Biochemist: How does a nanobody grip a patch of prolines, small residues and exposed backbone, edged with acidic side chains? That is the problem posed by this HypC/HybG/HupF family hydrogenase formation chaperone from Rhodoblastus sp.

The target is: MCMGTPMTVVESDEMVAQCRRGAEMRRISMALVGAQPPGACVLVHLDTAVRVLEADEARMIDEALEGLAAAMRGEPFEHRFADLQGAIPTLPEPPR

The starting nanobody is: EVQLVESGGGLVQAGGSLRLSCVASGITIGSSPMAWYRQPPGNERDWVATINGDDLYYADSVKGRFTVSRDNAKNTLYLQMNSLEPEDTATYYCWDVSRRIWGQGTLVTVSS

In silico complex, binder last:
């Protein structure tokens, strides 16, 4: 929750955007960042875009969120890490 | 002082090609999201293309004909425009999405 969620702008005016994350479409306030072109990535917290993200930032946040989700499901962490040669695994947050 | 300066516009016949450049100074483009817009004479600015990292997005009217790219060593954003039509006539602007900075614009005129 405190990290926010990356979403991609589909269509935006100065105050509101339709943003996508996977199959999810959400109406997001753009009051803090203004209108954004289609393809811009924004960090969404409490249905508000709080800043524009670079693609690499969005990717890293997405990977952290997926690791957290996997930990909450109890999936083996080592199996997921085996595809990341030489990387140090990110510690999962505690389950809820 | 931060500037985006477009160049490469001019007069071209329909079916022709142009490459626009947008050189940044005072900032480093890096992998920041950047966009091209255009303003046809007497009309509002319209979105053309976005580049964000390696992800590319295009307006339907230019898809397949225009290509956006960047060269970080030259701190430059490009728009390759092929198969130009008279409807592509406009002043083209680059836009730094995060910093909300417009370039000065470069005029493209496509004659029939």
């Amino acid at each position: 929750m405190c990290m926010g969620t990356p979403m991609t702008v589909v269509e935006s005016d100065e105050m509101v955007a339709q943003c996508r994350r996977g199959a999810e479409m959400r109406r997001i306030s753009m009051a803090l960042v203004g209108a954004q072109p289609p393809g811009a990535c924004v960090l969404v917290h409490l249905d508000t875009a709080v800043r524009v993200l670079e693609a690499d930032e969005a990717r890293m946040i997405d990977e952290a969120l997926e690791g957290l989700a996997a930990a909450m499901r109890g999936e083996p962490f080592e199996h997921r890490f085996a595809d990341l040669q030489g990387a140090i695994p990110t510690l999962p947050e505690p389950p809820r | 002082e931060v500037q985006l300066v477009e160049s490469g516009g001019g007069l071209v016949q329909a079916g022709g090609s142009l490459r626009l450049s947008c050189v940044a100074s005072g900032i480093t483009i890096g992998s920041s999201p950047m966009a091209w817009y255009r303003q046809p004479p007497g009309n509002e600015r319209d979105w053309v293309a976005t580049i964000n990292g390696d992800d590319l997005y295009y307006a339907d009217s230019v898809k397949g004909r225009f290509t956006v790219s960047r060269d970080n060593a030259k701190n430059t954003l490009y728009l390759q425009m092929n198969s130009l039509e008279p409807e592509d006539t406009a002043t083209y602007y680059c836009w730094d999405v995060s910093r909300r900075i417009w370039g000065q614009g470069t005029l493209v005129t496509v004659s029939s």

Structural biologist: Every structure and binding outcome here comes from computation, not experiment. Numbering runs sequentially along each chain, without an antibody scheme.

Biochemist: In the binder's CDR1, P33 rests against target E54. What does P33T do?

Structural biologist: This mutant is a better predicted binder and becomes the current lead. The backbone of T33 hydrogen-bonds to target E54, perhaps because replacing proline frees an amide NH. Binder S98 also bonds to E54, while binder N52 loses its bond to target A55.

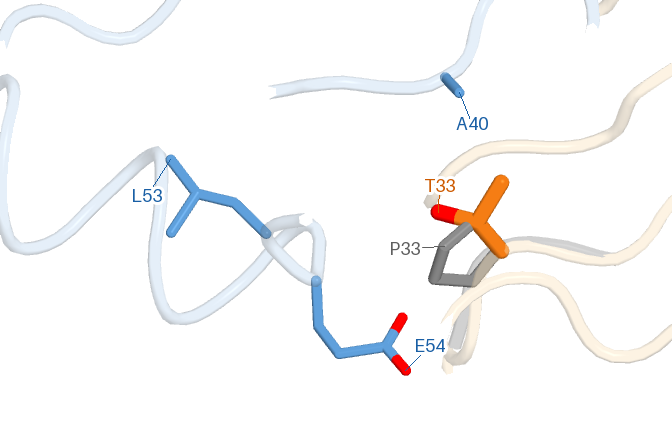
P33T near target A40, L53 and E54, with the old binder overlaid on the new pose (old side chain gray, new orange, target blue). Here and below, any dashes link polar atoms that lie close in one sampled model; the text follows the consensus of the predictions, so the two can differ.

Biochemist: Binder R100, in CDR3, now has no stable target contact. What about R100S?

Structural biologist: That gives a poorer predicted binder. Serine makes no lasting contact either, and binder W47 picks up target P37. The contacts don't explain the drop.

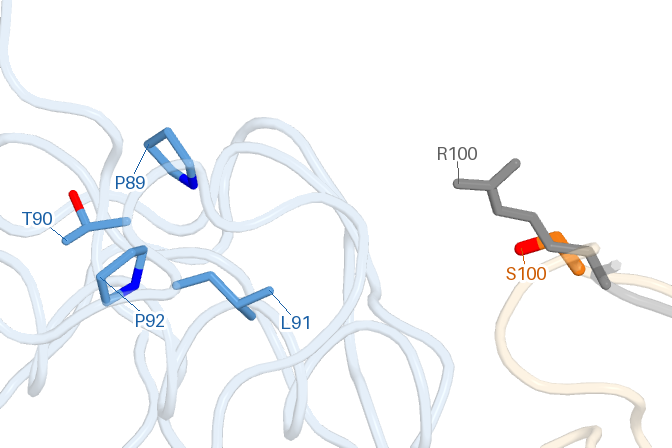
R100S with target P89, T90, L91 and P92.

Biochemist: In CDR2, binder T50 hydrogen-bonds to the backbone of target P38 and lies against G39. And T50D?

Structural biologist: It is a far poorer predicted binder, with no reliable pose. Aspartate probably cannot donate the bond threonine does, and would bury a charge.

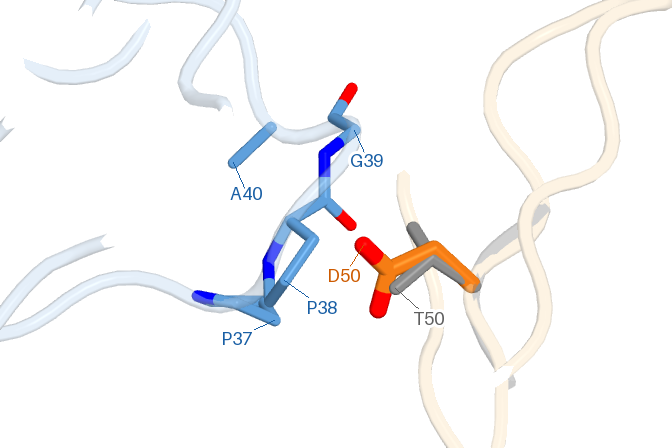
T50D overlaid on the earlier pose, with target P37, P38, G39 and A40.

Biochemist: What if the unengaged binder R100 becomes lysine, R100K?

Structural biologist: Predicted binding is about the same, so the lead stays. Lysine grazes target V33, and binder W47 meets target P37. Given the serine result, length or positive charge may matter here.

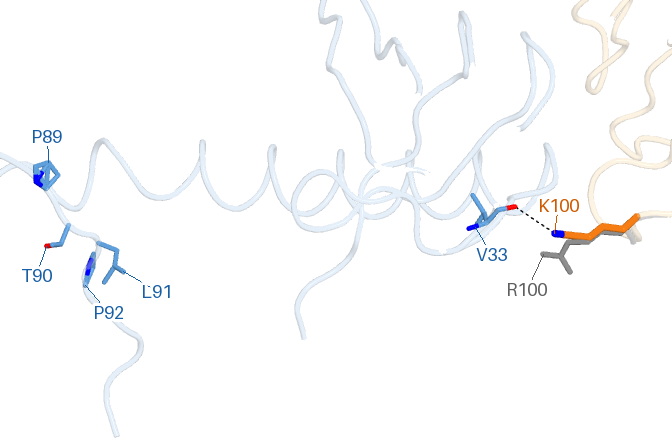
R100K with target V33 and P89 through P92.

Biochemist: Binder Y57, in CDR2, lies against target G39. How does Y57N fare?

Structural biologist: The mutant is a poorer predicted binder. Asparagine only brushes target P38 and G39, though binder T33, W47 and V97 gain packing. A flat ring probably covers exposed glycine better.

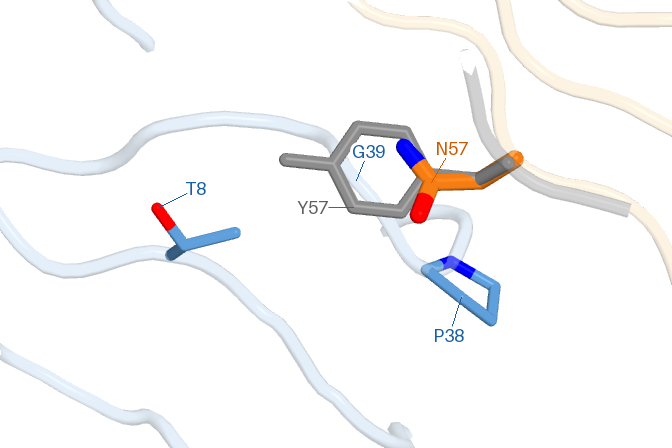
Y57N with target T8, P38 and G39.

Biochemist: In CDR3, binder S98 hydrogen-bonds to target E54. What comes of S98N?

Structural biologist: A better predicted binder, which becomes the current lead. Asparagine bonds to the backbone of target L53 and packs against E54, while binder W47 gains target P37. The longer amide seems to reach backbone that serine cannot.

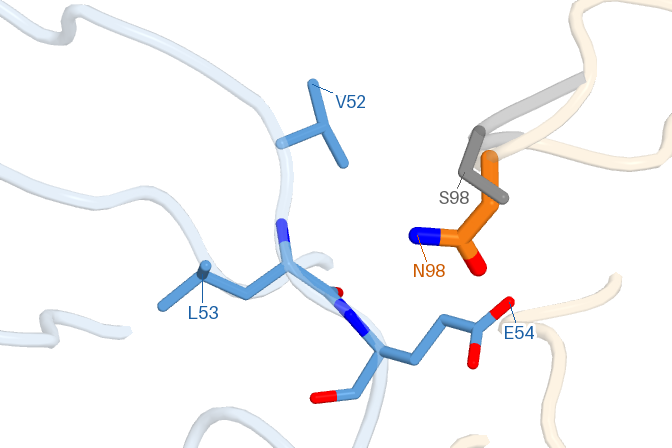
S98N with target V52, L53 and E54.

Biochemist: Next door, binder R99 just grazes target E54. What about R99F?

Structural biologist: That makes a far poorer predicted binder. Phenylalanine finds no stable partner, and binder N98 loses its bond to target L53, though binder T33 gains target A40. Arginine may support the loop or complement the nearby acid.

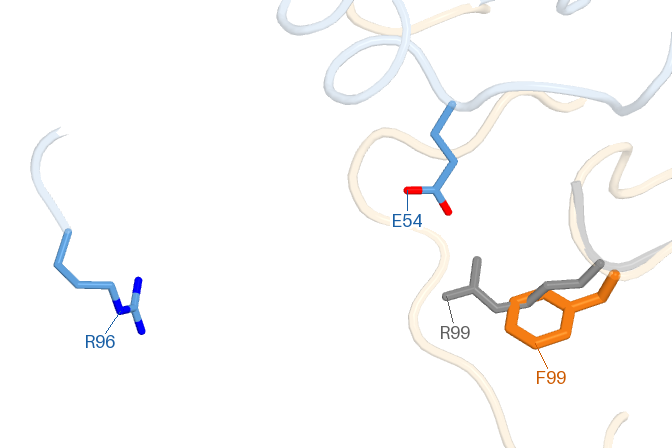
R99F with target E54 and R96.

Biochemist: Binder A35, in CDR1, sits against target P37. What does A35M do?

Structural biologist: It yields a much poorer predicted binder, without a dependable pose. There is probably too little room for methionine.

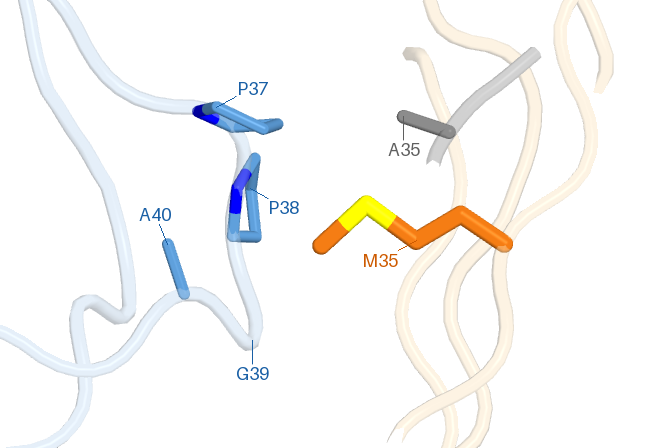
A35M with target P37, P38, G39 and A40.

Biochemist: Binder V97, in CDR3, also contacts target P37. And V97I?

Structural biologist: This is a far poorer predicted binder. Isoleucine touches target P37 and A40, but binder A35 loses P37. The extra carbon may disturb a close fit.

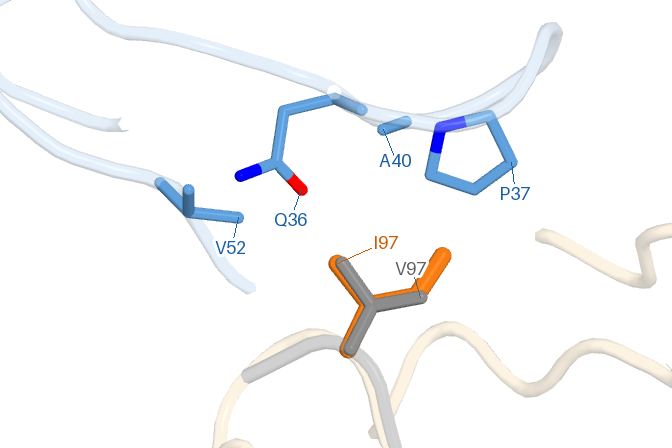
V97I with target Q36, P37, A40 and V52.

Biochemist: Back to binder Y57, against target G39. How does Y57L fare?

Structural biologist: It is a much poorer predicted binder, even though leucine packs against target P38 and G39. Since asparagine also falls short, tyrosine's flat ring may matter more than hydrophobicity alone.

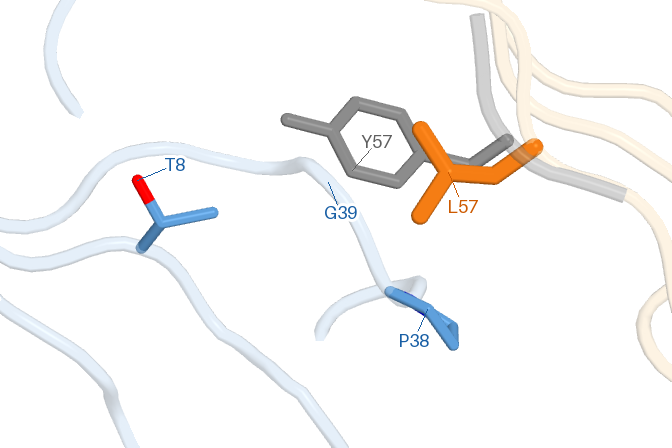
Y57L with target T8, P38 and G39.

Biochemist: In CDR1, binder S32 now only skims target E54. What about S32T?

Structural biologist: The result is a far poorer predicted binder. Threonine skims E54 too, and binder R99 gains a salt bridge to it. These contacts leave the loss unexplained.

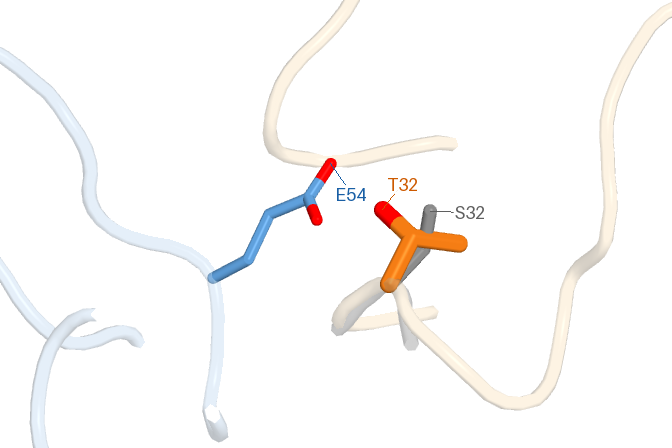
S32T with target E54.

Biochemist: In the current lead, binder T33 lightly touches target G39, A40 and L53. And T33D?

Structural biologist: That mutant is a far poorer predicted binder, and no trustworthy pose emerges. Aspartate has a backbone NH too, but its charge probably sits badly among nonpolar neighbours and near target E54.

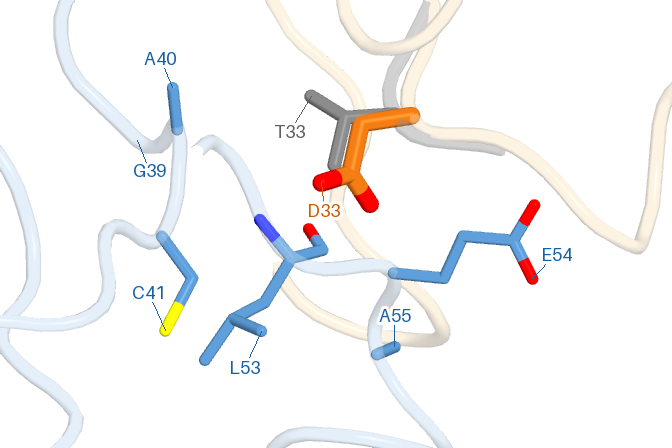
T33D overlaid on the earlier pose, with target G39 through C41 and L53 through A55.

Biochemist: Binder N98 bonds to the backbone of target L53 and rests against E54. What does N98M do?

Structural biologist: It gives a poorer predicted binder. Methionine packs against target V52 and E54, and binder T33 regains its backbone bond to E54. Like serine, methionine lacks the bond to L53, which suggests that bond is asparagine's advantage.

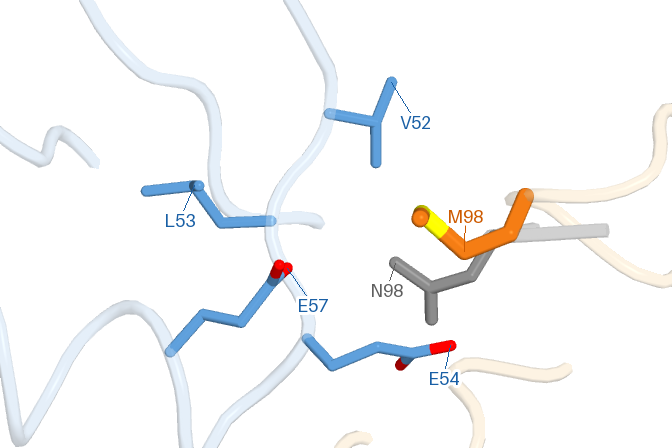
N98M with target V52, L53, E54 and E57.

Biochemist: What about A35G, at the binder alanine that meets target P37?

Structural biologist: A far poorer predicted binder results. Glycine keeps no stable contact, though binder Y57 gains target P38. Losing the methyl may leave a gap or loosen the binder's strand.

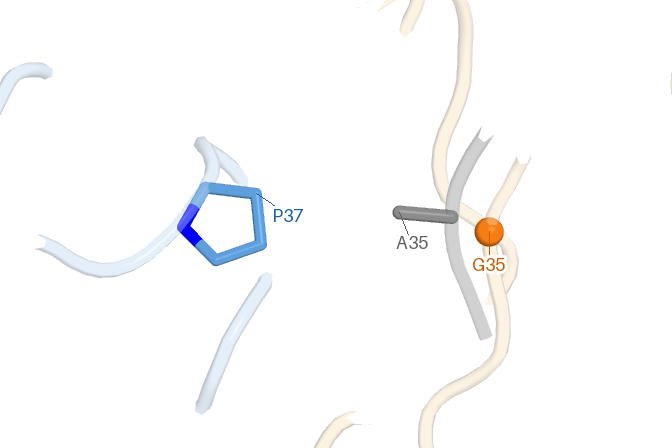
A35G with target P37.

Biochemist: And A35F, at that same contact with target P37?

Structural biologist: It too is a far poorer predicted binder, with no credible pose. Larger and smaller side chains both lose, so the space appears sized for a methyl.

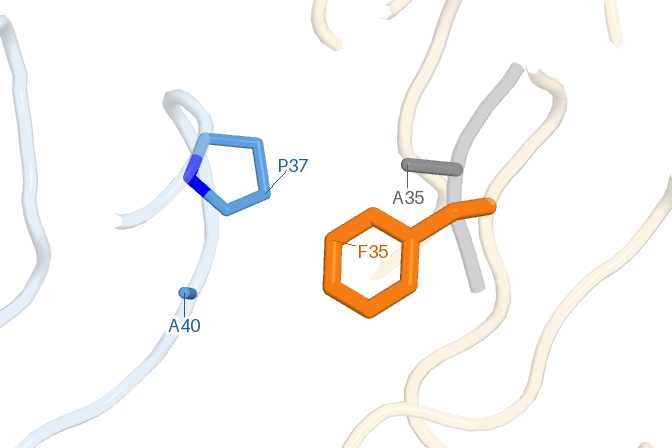
A35F with target P37 and A40.

Biochemist: What happens with R99W, where the binder's arginine brushes target E54?

Structural biologist: This makes a much poorer predicted binder. Tryptophan has no lasting contact, binder W47 loses target P37, and binder N98 again loses its bond to target L53. Both aromatic substitutions seem to unsettle the neighbouring asparagine.

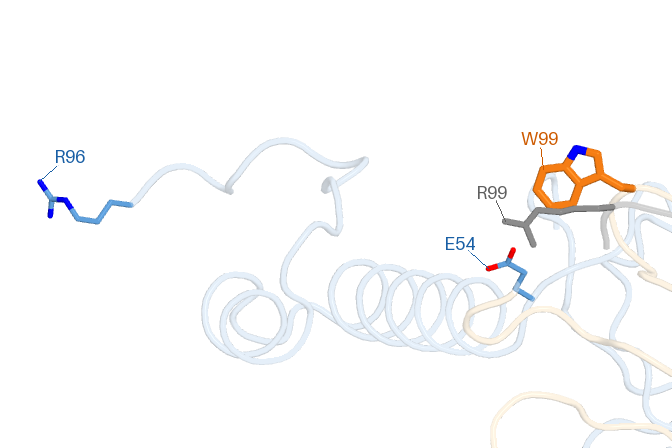
R99W with target E54 and R96.

Biochemist: In CDR2, binder N52 now hydrogen-bonds to the backbone of target G39. How does N52F fare?

Structural biologist: It is a better predicted binder and becomes the current lead. Phenylalanine packs against target C41 and A55. Binder S31 gains a backbone-to-backbone bond with target A55 and contact with D56, while binder A35 loses target P37. Covering that nonpolar patch probably outweighs the lost hydrogen bond.

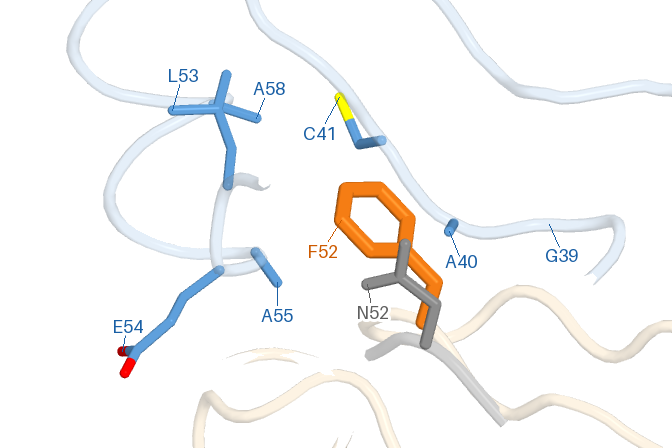
N52F with target G39 through C41, L53 through A55, and A58.

Biochemist: Which design is best overall?

Structural biologist: The one carrying P33T, S98N and N52F. It is a far better predicted binder than the start, with a confidently modelled interface.

Its sequence is: EVQLVESGGGLVQAGGSLRLSCVASGITIGSSTMAWYRQPPGNERDWVATIFGDDLYYADSVKGRFTVSRDNAKNTLYLQMNSLEPEDTATYYCWDVNRRIWGQGTLVTVSS

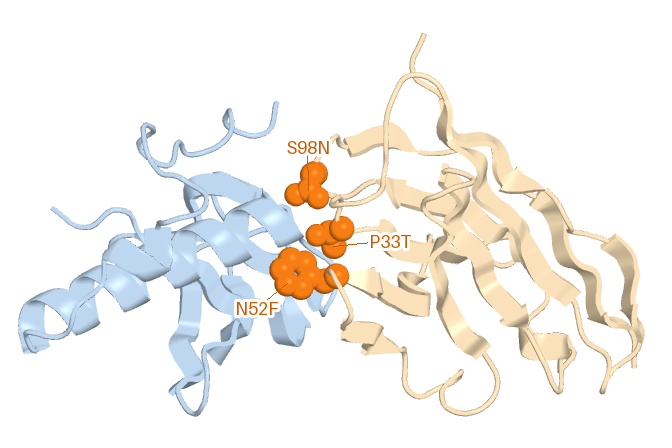
The final complex, with the target pale blue, the binder pale orange and the changed side chains as orange spheres.

Biochemist: So what does this target want from a binder?

Structural biologist: The predictions favor close packing combined with hydrogen bonds to exposed target backbone. Binder W47 and V97 cover target P37, with W47 also on P38. Aromatic side chains suit binder positions 52 and 57, with F52 on target C41 and A55, and Y57 on target T8 and G39. Neutral polar residues supply the bonds: binder T50 to target P38, binder N98 to target L53, and binder S31 to target E54 and A55.

In the binder, they also favor threonine at 33, serine at 32, alanine at 35, arginine at 99, and arginine or lysine at 100, although these make little direct contact in the final model. They disfavor aspartate at 33 or 50, extra bulk at 32, 35 or 97, glycine at 35, aromatics at 99, and removing the ring at 57.